Target, an ACT domain-containing protein from Nitrosopumilales: MGRLLKIFILLPDKPGALKEVVDEITAANANIVEVVHDRLSLDINAGSAGVTLSLETEGEKSAQELIQRLKDKQIQFKLMT

Starting antibody Fv: VH: EVQLQQSGPELVQPGASVKISCKTSGYIFTKLILHWVKQSHGKSLEWIGGINPYNDSTSYKQSFKDKATLTVDKSSSTAYMELNSLTSEDSAVYYCATTNSDYWGQGTLVTVSA VL: DILLTQSPAILSVSPGERVSFSCRASQSYYSNAHWFQQRINGSPRLLIEYTSLLASGIPSRFSGSGSGTDFTLTINSVESEDIADYYCQQYGIFFSTFGSGTKLEIK

This is the structural model for those sequences.
């Protein structure tokens, strides 16, 4: 019983920034379905990069756990679904 | 734990400027966007603008573009908002907050008196 | 710009009653709304995020629902400590907007 999520993540322009995010998604048992790198999103300023991730999670409780994990790691994000 | 500690209340004369500070702790200062919010007595919350401490980029509500200036000092993990050309309509409590709105400062009362 | 309209401006109820707060967005650009409580002399406190997710430490009597442009916060059984102003919010990374607010009074 999976739940589909789409999240936007603001990445610092540093090596390994995306890997840190992917590691937290994996730890929350979510499957990454799609990754879109976006430098021109309406929600980002010049000099920042964003990614939109489409995820499959195990359910609503797993989605809530992912949100908390991202907050705990101080990852700047916005859930789009 | 994350804390946003704001500077104390300000009593100022019309036409003056004021600079409010928001000192953060409990997280890596450059990782989260900080926002500023105005609340006049008996009125709703009004977003002023936000700043990305990583690269100093800012965004402002149009009505505040000529009123407020947002800056940060990375070395002290402190964000600042300067309000210029104060009038009685600027009397309010001002808050800093993180983007997901999990953490709010305690508020800074600004009173503009004749 | 997105306008968030809350209705009614004031709710006056007895303890134990069920109450609902309404928030309407002028556009469907953002798919979620977030809810805050503000007690007198207090900072805003997050109650509900992403329309229906209860924030950490918030009592289960609070719940949220909605979609599109219409969002609802519900208190299933109002307690005296719930006397406060309630705001809805929508935000992006570099943008935020708040509703007009609804004041909850206990008779």
């Amino acid at each position: 019983m999976g739940r589909l999520l789409k999240i936007f993540i603001l990445l610092p322009d540093k090596p390994g920034a995306l890997k840190e995010v992917v590691d937290e998604i994996t730890a929350a048992n979510a499957n990454i379905v799609e990754v879109v790198h976006d430098r021109l999103s309406l929600d980002i300023n010049a000099g920042s990069a964003g990614v939109t991730l489409s995820l499959e999670t195990e359910g609503e409780k797993s989605a809530q756990e992912l949100i908390q994990r991202l907050k705990d790691k101080q990852i700047q994000f916005k859930l789009m679904t | 734990e994350v804390q946003l500690q704001q500077s104390g209340p300000e009593l100022v004369q019309p036409g003056a400027s004021v600079k409010i500070s928001c000192k953060t702790s409990g997280y890596i200062f450059t990782k989260l966007i900080l926002h500023w919010v105005k609340q006049s007595h008996g009125k709703s919350l009004e977003w002023i603008g936000g700043i990305n401490p990583y690269n100093d980029s800012t965004s402002y509500k149009q009505s505040f573009k000529d009123k407020a200036t947002l800056t940060v000092d990375k070395s002290s993990s402190t964000a600042y908002m300067e309000l210029n050309s104060l009038t009685s309509e600027d009397s309010a409590v001002y808050y800093c907050a993180t983007t997901n709105s999990d953490y709010w400062g305690q508020g800074t009362l600004v009173t503009v008196s004749a | 710009d997105i306008l968030l309209t809350q209705s009614p401006a004031i709710l006056s109820v007895s303890p134990g009653e069920r109450v609902s707060f309404s928030c309407r967005a002028s556009q469907s650009y953002y798919s979620n709304a977030h809810w805050f409580q503000q007690r007198i002399n207090g900072s805003p406190r997050l109650l509900i995020e992403y329309t229906s997710l209860l924030a950490s430490g918030i009592p289960s009597r609070f719940s949220g629902s909605g979609s599109g442009t219409d969002f609802t916060l519900t208190i299933n059984s109002v307690e005296s400590e719930d006397i406060a102003d309630y705001y809805c919010q929508q935000y992006g990374i570099f943008f935020s907007t708040f509703g007009s607010g609804t004041k909850l009074e206990i008779k």

The site includes a target loop bearing Gln74 and Gln76, a helix bearing Lys71, strand residues Phe8 and Phe77 to Leu79, and a patch around Asn45. Numbering is sequential along each chain, and residues without a chain label belong to the target. Every structure and binding verdict here is computed, not measured. Each variant is built on the incumbent, the best design so far.

Q: Heavy-chain Ile28 hydrogen-bonds to Gln74 through its backbone, light-chain Tyr91 grazes Lys78, and light-chain Phe94 rests on Asn45. Is heavy-chain I28L with light-chain Y91I and F94Y a downgrade?

A: Yes, a predicted downgrade. No reliable pose emerges, and no single edit can be blamed.

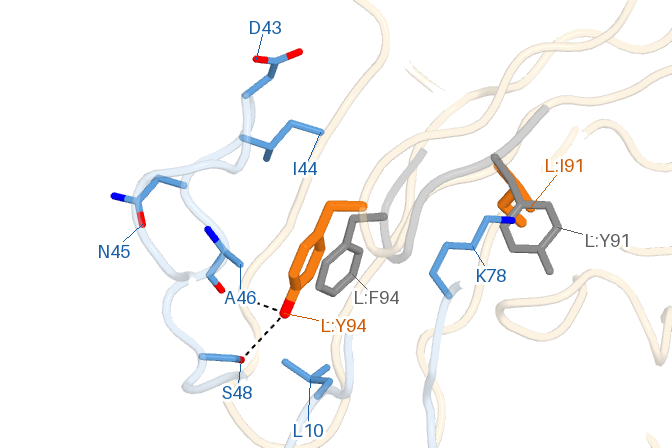
Light-chain F94Y and Y91I near Asn45 and Lys78, with old side chains gray, new ones orange and target residues blue. Throughout, dashed lines are the polar contacts of just the one model drawn; the description keeps to bonds found in a majority of the models.

Q: Heavy-chain Ser57 hydrogen-bonds to Asn45. Does S57Y improve, impair or maintain binding?

A: It likely maintains predicted binding. The tyrosine packs against Asn45 and heavy-chain Asn55 gains a bond to the Ala46 backbone, perhaps offsetting the lost one. The starting design stays.

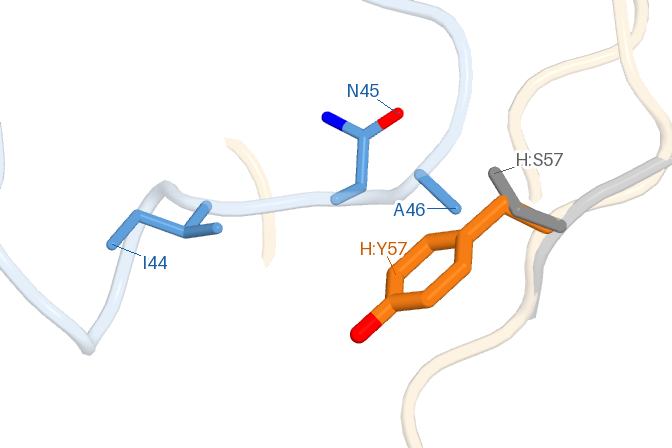
Heavy-chain S57Y beside Ile44, Asn45 and Ala46.

Q: Heavy-chain Asp102 and light-chain Glu49 form salt bridges with Lys71. Which way does affinity shift with heavy-chain D102Q and light-chain E49D, plus heavy-chain I28L at the Gln74 contact?

A: Sharply downward in the prediction, with no dependable pose. Neutralizing one acid and shortening the other may leave Lys71 poorly paired, though I28L could contribute.

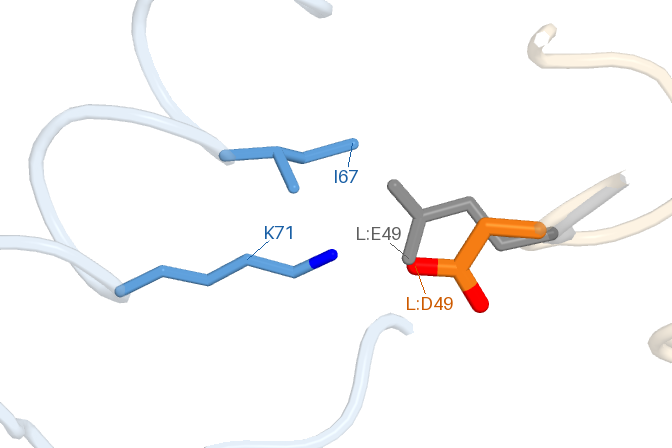
Light-chain E49D near Ile67 and Lys71, overlaid on the earlier pose.

Q: Heavy-chain Leu32 lies against Gln74 and Gln76. Is complex formation favored or disfavored by L32I?

A: Neither, by prediction. Isoleucine keeps only Gln74, while heavy-chain Asn55 gains a bond to Ala46 and heavy-chain Tyr54 loses one to Asp13. Leucine's exact shape seems unimportant.

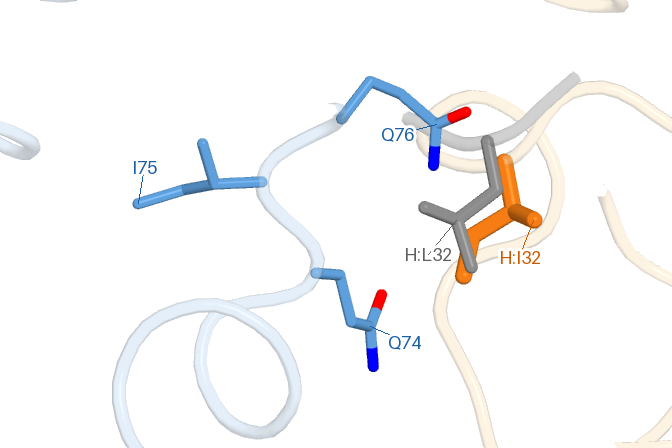
Heavy-chain L32I beside Gln74, Ile75 and Gln76.

Q: Light-chain Ile93 packs against Phe8, Asp43, Gln76 and Phe77. Should I93V count as a downgrade?

A: Yes, the model ranks it lower and finds no convincing pose. Valine is one carbon smaller and probably underfills this partly aromatic patch.

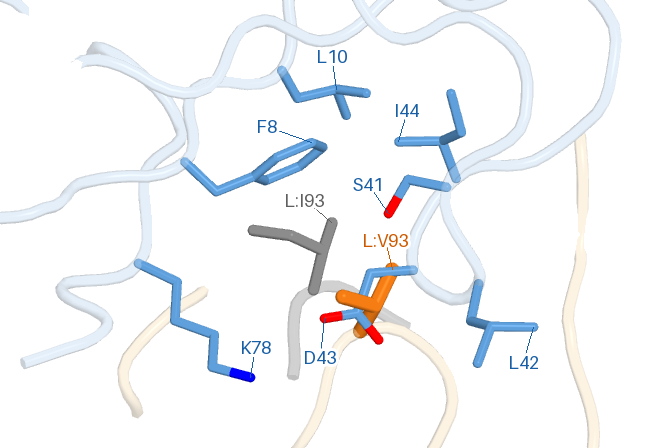
Light-chain I93V near Phe8, Leu10 and Asp43, overlaid on the earlier pose.

Q: Heavy-chain Ile33 packs on and backbone-bonds to Gln76, heavy-chain Tyr54 covers Pro12 and bonds to Asp13, and light-chain Leu53 touches Gln64. Do heavy-chain I33H and Y54H with light-chain L53Y improve, impair or maintain binding?

A: They are expected to impair it severely, and the pose becomes uncertain. More polar side chains may spoil the packing, but their effects cannot be separated.

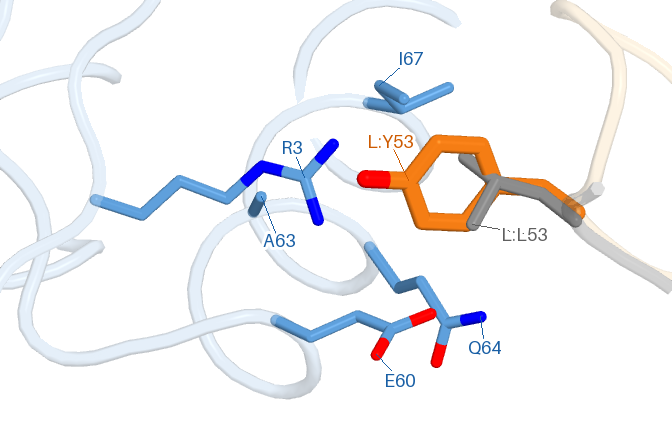
Light-chain L53Y near Glu60, Gln64 and Ile67, overlaid on the earlier pose.

Q: Light-chain Phe94 rests on Asn45. In which direction does F94H move affinity?

A: Predicted affinity drops steeply, without a trustworthy pose. Histidine's smaller, more polar ring seems a poor substitute for nonpolar bulk, even beside a polar target residue.

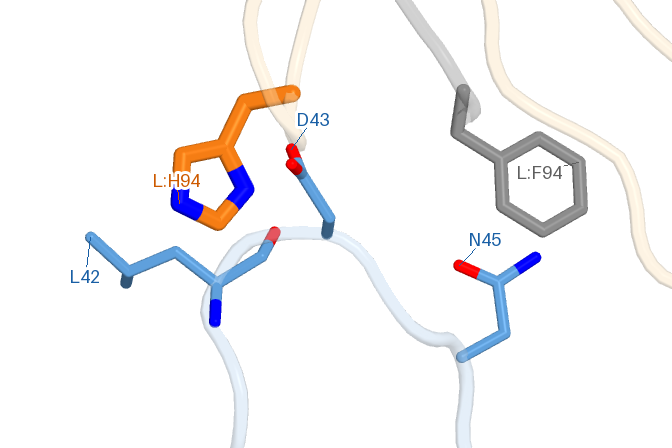
Light-chain F94H near Leu42, Asp43 and Asn45, overlaid on the earlier pose.

Q: Heavy-chain Ile28 backbone-bonds to Gln74, and light-chain Leu53 touches Gln64. Do heavy-chain I28T and light-chain L53F favor or disfavor the complex?

A: The complex is predicted to be favored, and this variant becomes the incumbent. The threonine adds a side-chain hydrogen bond to Gln74, and the phenylalanine spans Glu60, Gln64 and Ile67, although heavy-chain Lys31 loses its bond to Lys73. Either edit could explain the gain.

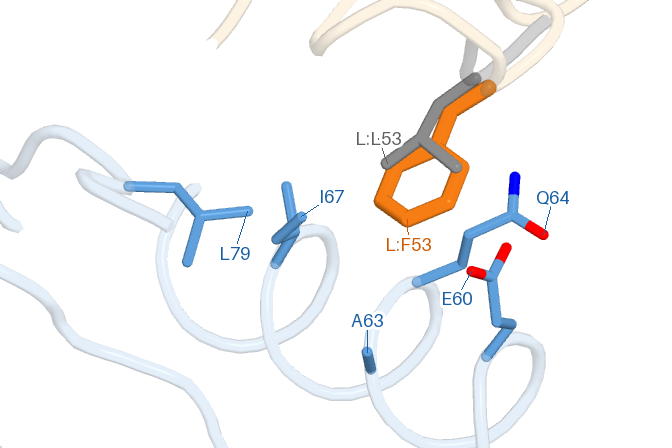
Light-chain L53F beside Glu60, Gln64 and Ile67.

Q: Light-chain Tyr29 only brushes Leu40. Is Y29V a step down from the incumbent?

A: No, a predicted upgrade, and it is carried forward. Valine makes no lasting target contact, but light-chain Tyr30 now packs on Met80 and heavy-chain Lys31 bonds to Lys73 and Gln76. Some contacts lapse, including the new side-chain bond from heavy-chain Thr28. The benefit looks indirect, perhaps from the loop settling differently.

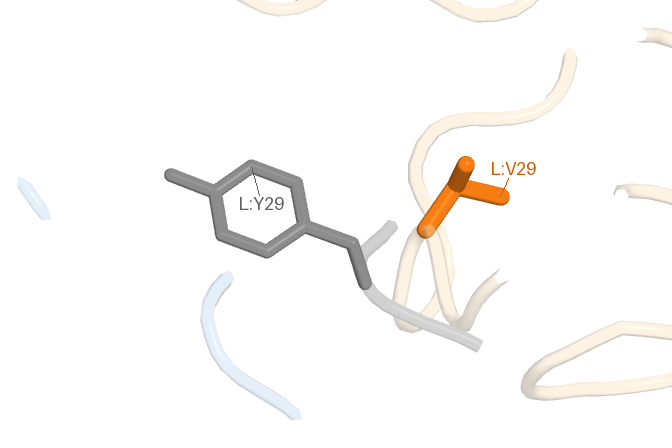
Light-chain Y29V, with the old binder overlaid on the new pose and no target residue close enough to draw.

Q: Heavy-chain Thr99 packs against and hydrogen-bonds to Gln76, while light-chain Ala55 has no steady partner. Will heavy-chain T99N with light-chain A55V improve, impair or maintain binding?

A: Predicted binding holds about level, so neither is kept. The asparagine scarcely reaches Gln76 and the valine stays clear of the target. A bond from heavy-chain Asn55 to Ala46 may compensate.

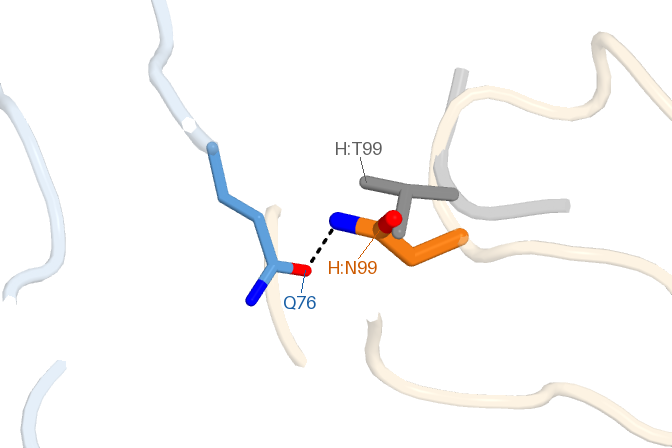
Heavy-chain T99N beside Gln76.

Q: Heavy-chain Leu32 lies against Gln74 and Gln76, heavy-chain Ser57 now packs on Asn45, and light-chain Leu54 grazes Gln64. Where do heavy-chain L32D and S57Y with light-chain L54R take affinity?

A: Upward in the model, making this the incumbent. The aspartate hydrogen-bonds to Gln74 and Gln76, the tyrosine covers Ala46, and the arginine still only grazes Gln64. Heavy-chain Asn55 gains its Ala46 bond, while heavy-chain Ile33 loses its Gln76 bond. A carboxylate suits glutamine amides and S57Y was neutral earlier, so L32D is a plausible but unproven cause.

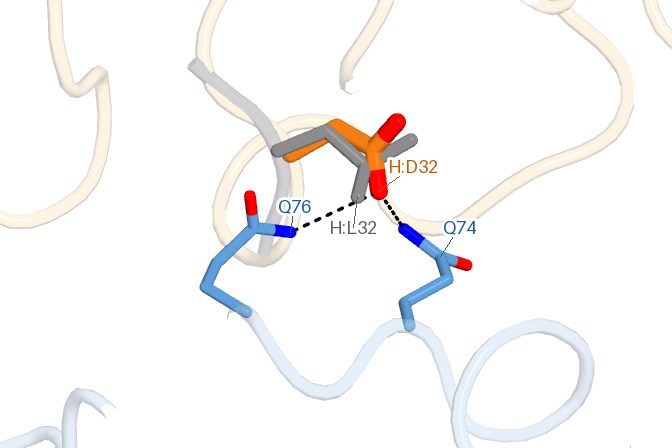
Heavy-chain L32D beside Gln74 and Gln76.

Q: Heavy-chain Thr28 bonds to Gln74, heavy-chain Asp32 to Gln74 and Gln76, and heavy-chain Asn55 to Ala46. Is the complex favored or disfavored by T28V, D32H and N55Y together?

A: Strongly disfavored, by prediction. The valine hardly meets Gln74, the histidine merely packs against it, and the tyrosine reaches Ser48 and the Leu11 backbone instead. Losing hydrogen bonds to the glutamines probably matters.

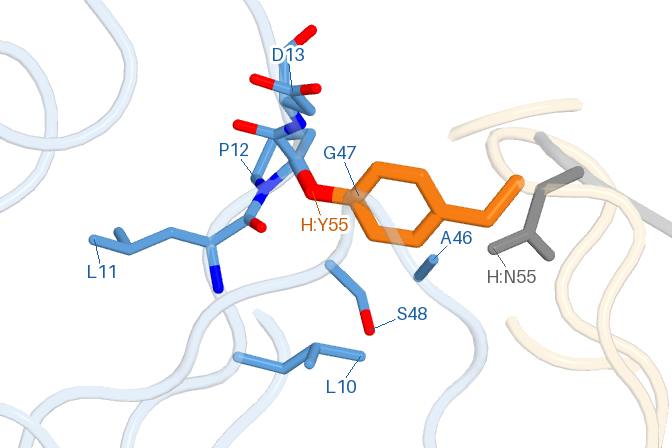
Heavy-chain N55Y near Leu11, Ala46 and Ser48.

Q: Light-chain Tyr30 packs against Met80 and Thr81. Would Y30E be a downgrade?

A: Yes, a computed downgrade. Glutamate touches the same residues and light-chain Tyr50 gains a bond to Phe77, but light-chain Ile93 loses Lys78. A charged side chain presumably covers methionine less well than a ring does.

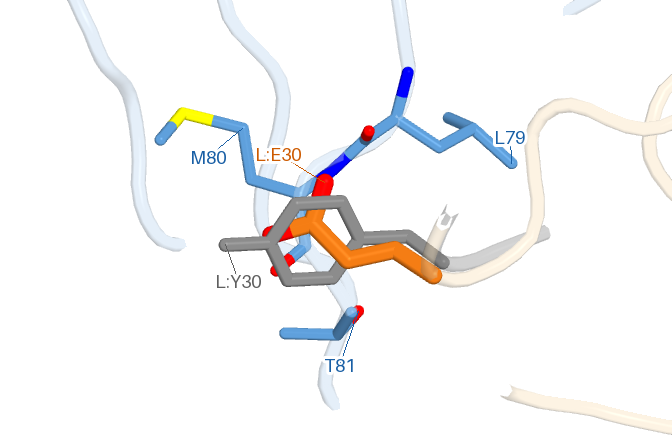
Light-chain Y30E beside Leu79, Met80 and Thr81.

Q: Heavy-chain Thr99 packs on and bonds to Gln76, and light-chain Ser96 has no regular target contact. Does heavy-chain T99N with light-chain S96Q improve, impair or maintain binding?

A: It likely impairs predicted binding. The asparagine preserves the Gln76 contacts and the glutamine finds no partner, while light-chain Ile93 again loses Lys78. These contacts do not clearly explain the drop.

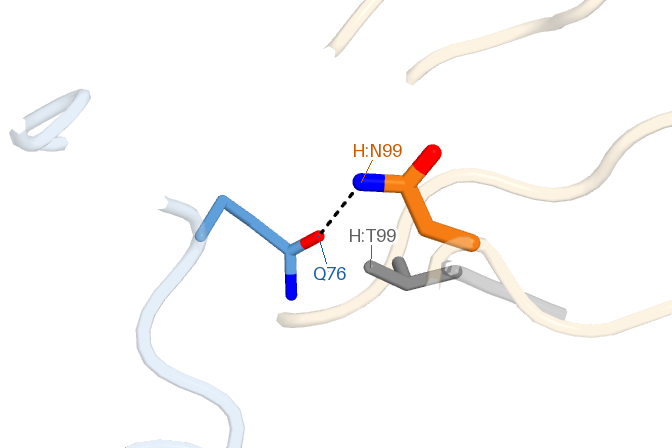
Heavy-chain T99N next to Gln76.

Q: Heavy-chain Thr99 engages Gln76, and light-chain Tyr30 covers Met80 and Thr81. Which way does pairing heavy-chain T99N with light-chain Y30E shift affinity?

A: Downward, the model says. The asparagine keeps only its hydrogen bond and the glutamate only Met80. Light-chain Tyr50 and Tyr91 gain bonds to Phe77, but heavy-chain Asp32 loses Gln76 and light-chain Ile93 loses Lys78. Y30E may be enough to explain the decline.

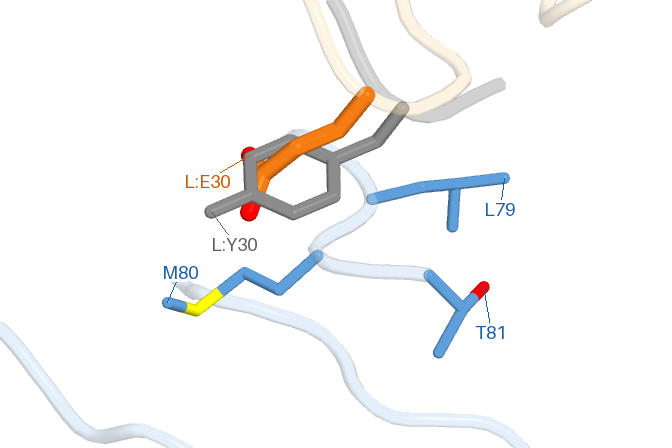
Light-chain Y30E near Leu79, Met80 and Thr81.

Q: Heavy-chain Tyr54 covers Pro12, heavy-chain Asn55 bonds to Ala46, and light-chain Glu49 salt-bridges Lys71. Do heavy-chain Y54I and N55P with light-chain E49Q favor or disfavor the complex?

A: Neither; predicted formation is essentially unaffected, and the incumbent stays. The isoleucine loses steady contact, the proline packs on Gly47, and the glutamine hydrogen-bonds to Gln68 and Lys71. These new contacts may balance the losses.

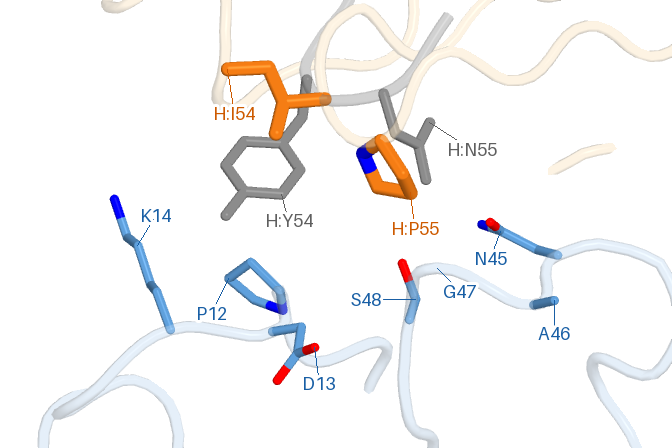
Heavy-chain N55P and Y54I near Pro12, Ala46 and Gly47.

The best design carries heavy-chain I28T, L32D and S57Y with light-chain Y29V, L53F and L54R. Its interface is confidently modelled, and its predicted binding is far better than at the start.

Final design: VH: EVQLQQSGPELVQPGASVKISCKTSGYTFTKDILHWVKQSHGKSLEWIGGINPYNDYTSYKQSFKDKATLTVDKSSSTAYMELNSLTSEDSAVYYCATTNSDYWGQGTLVTVSA VL: DILLTQSPAILSVSPGERVSFSCRASQSVYSNAHWFQQRINGSPRLLIEYTSFRASGIPSRFSGSGSGTDFTLTINSVESEDIADYYCQQYGIFFSTFGSGTKLEIK

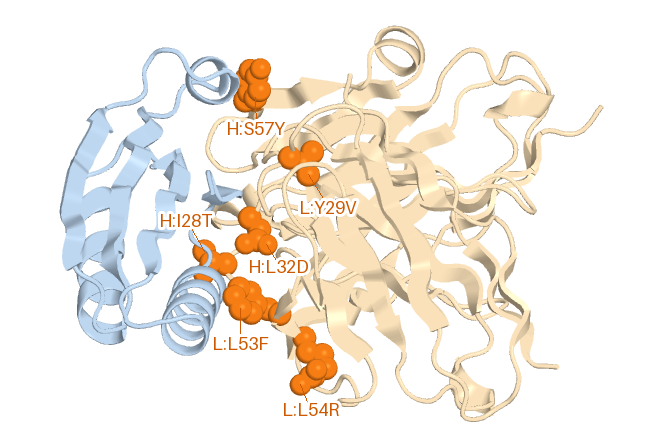
The final complex, target pale blue and binder pale orange, with changed side chains as orange spheres.

The predictions favor hydrogen-bonding partners for Gln74 and Gln76, supplied by heavy-chain Asp32 and Thr99 and the backbones of heavy-chain Thr28 and Lys31. Lys71 pairs with heavy-chain Asp102 and light-chain Glu49, though glutamine appears tolerable at the latter.

The light chain supplies nonpolar bulk: Ile93 against the target's Phe8, Leu10 and Phe77, Phe94 against Leu10 and Asp43, Tyr50 and Phe53 around Ile67, and Tyr30 over Met80. Valine is preferred to tyrosine at light-chain 29, while heavy-chain 54, 55 and 57 seem more forgiving.

The clearest things to avoid are shrinking light-chain Ile93, putting histidine at light-chain 94 and putting glutamate at light-chain 30. Combined edits also caution against removing the glutamines' hydrogen-bond partners or weakening both acids at Lys71.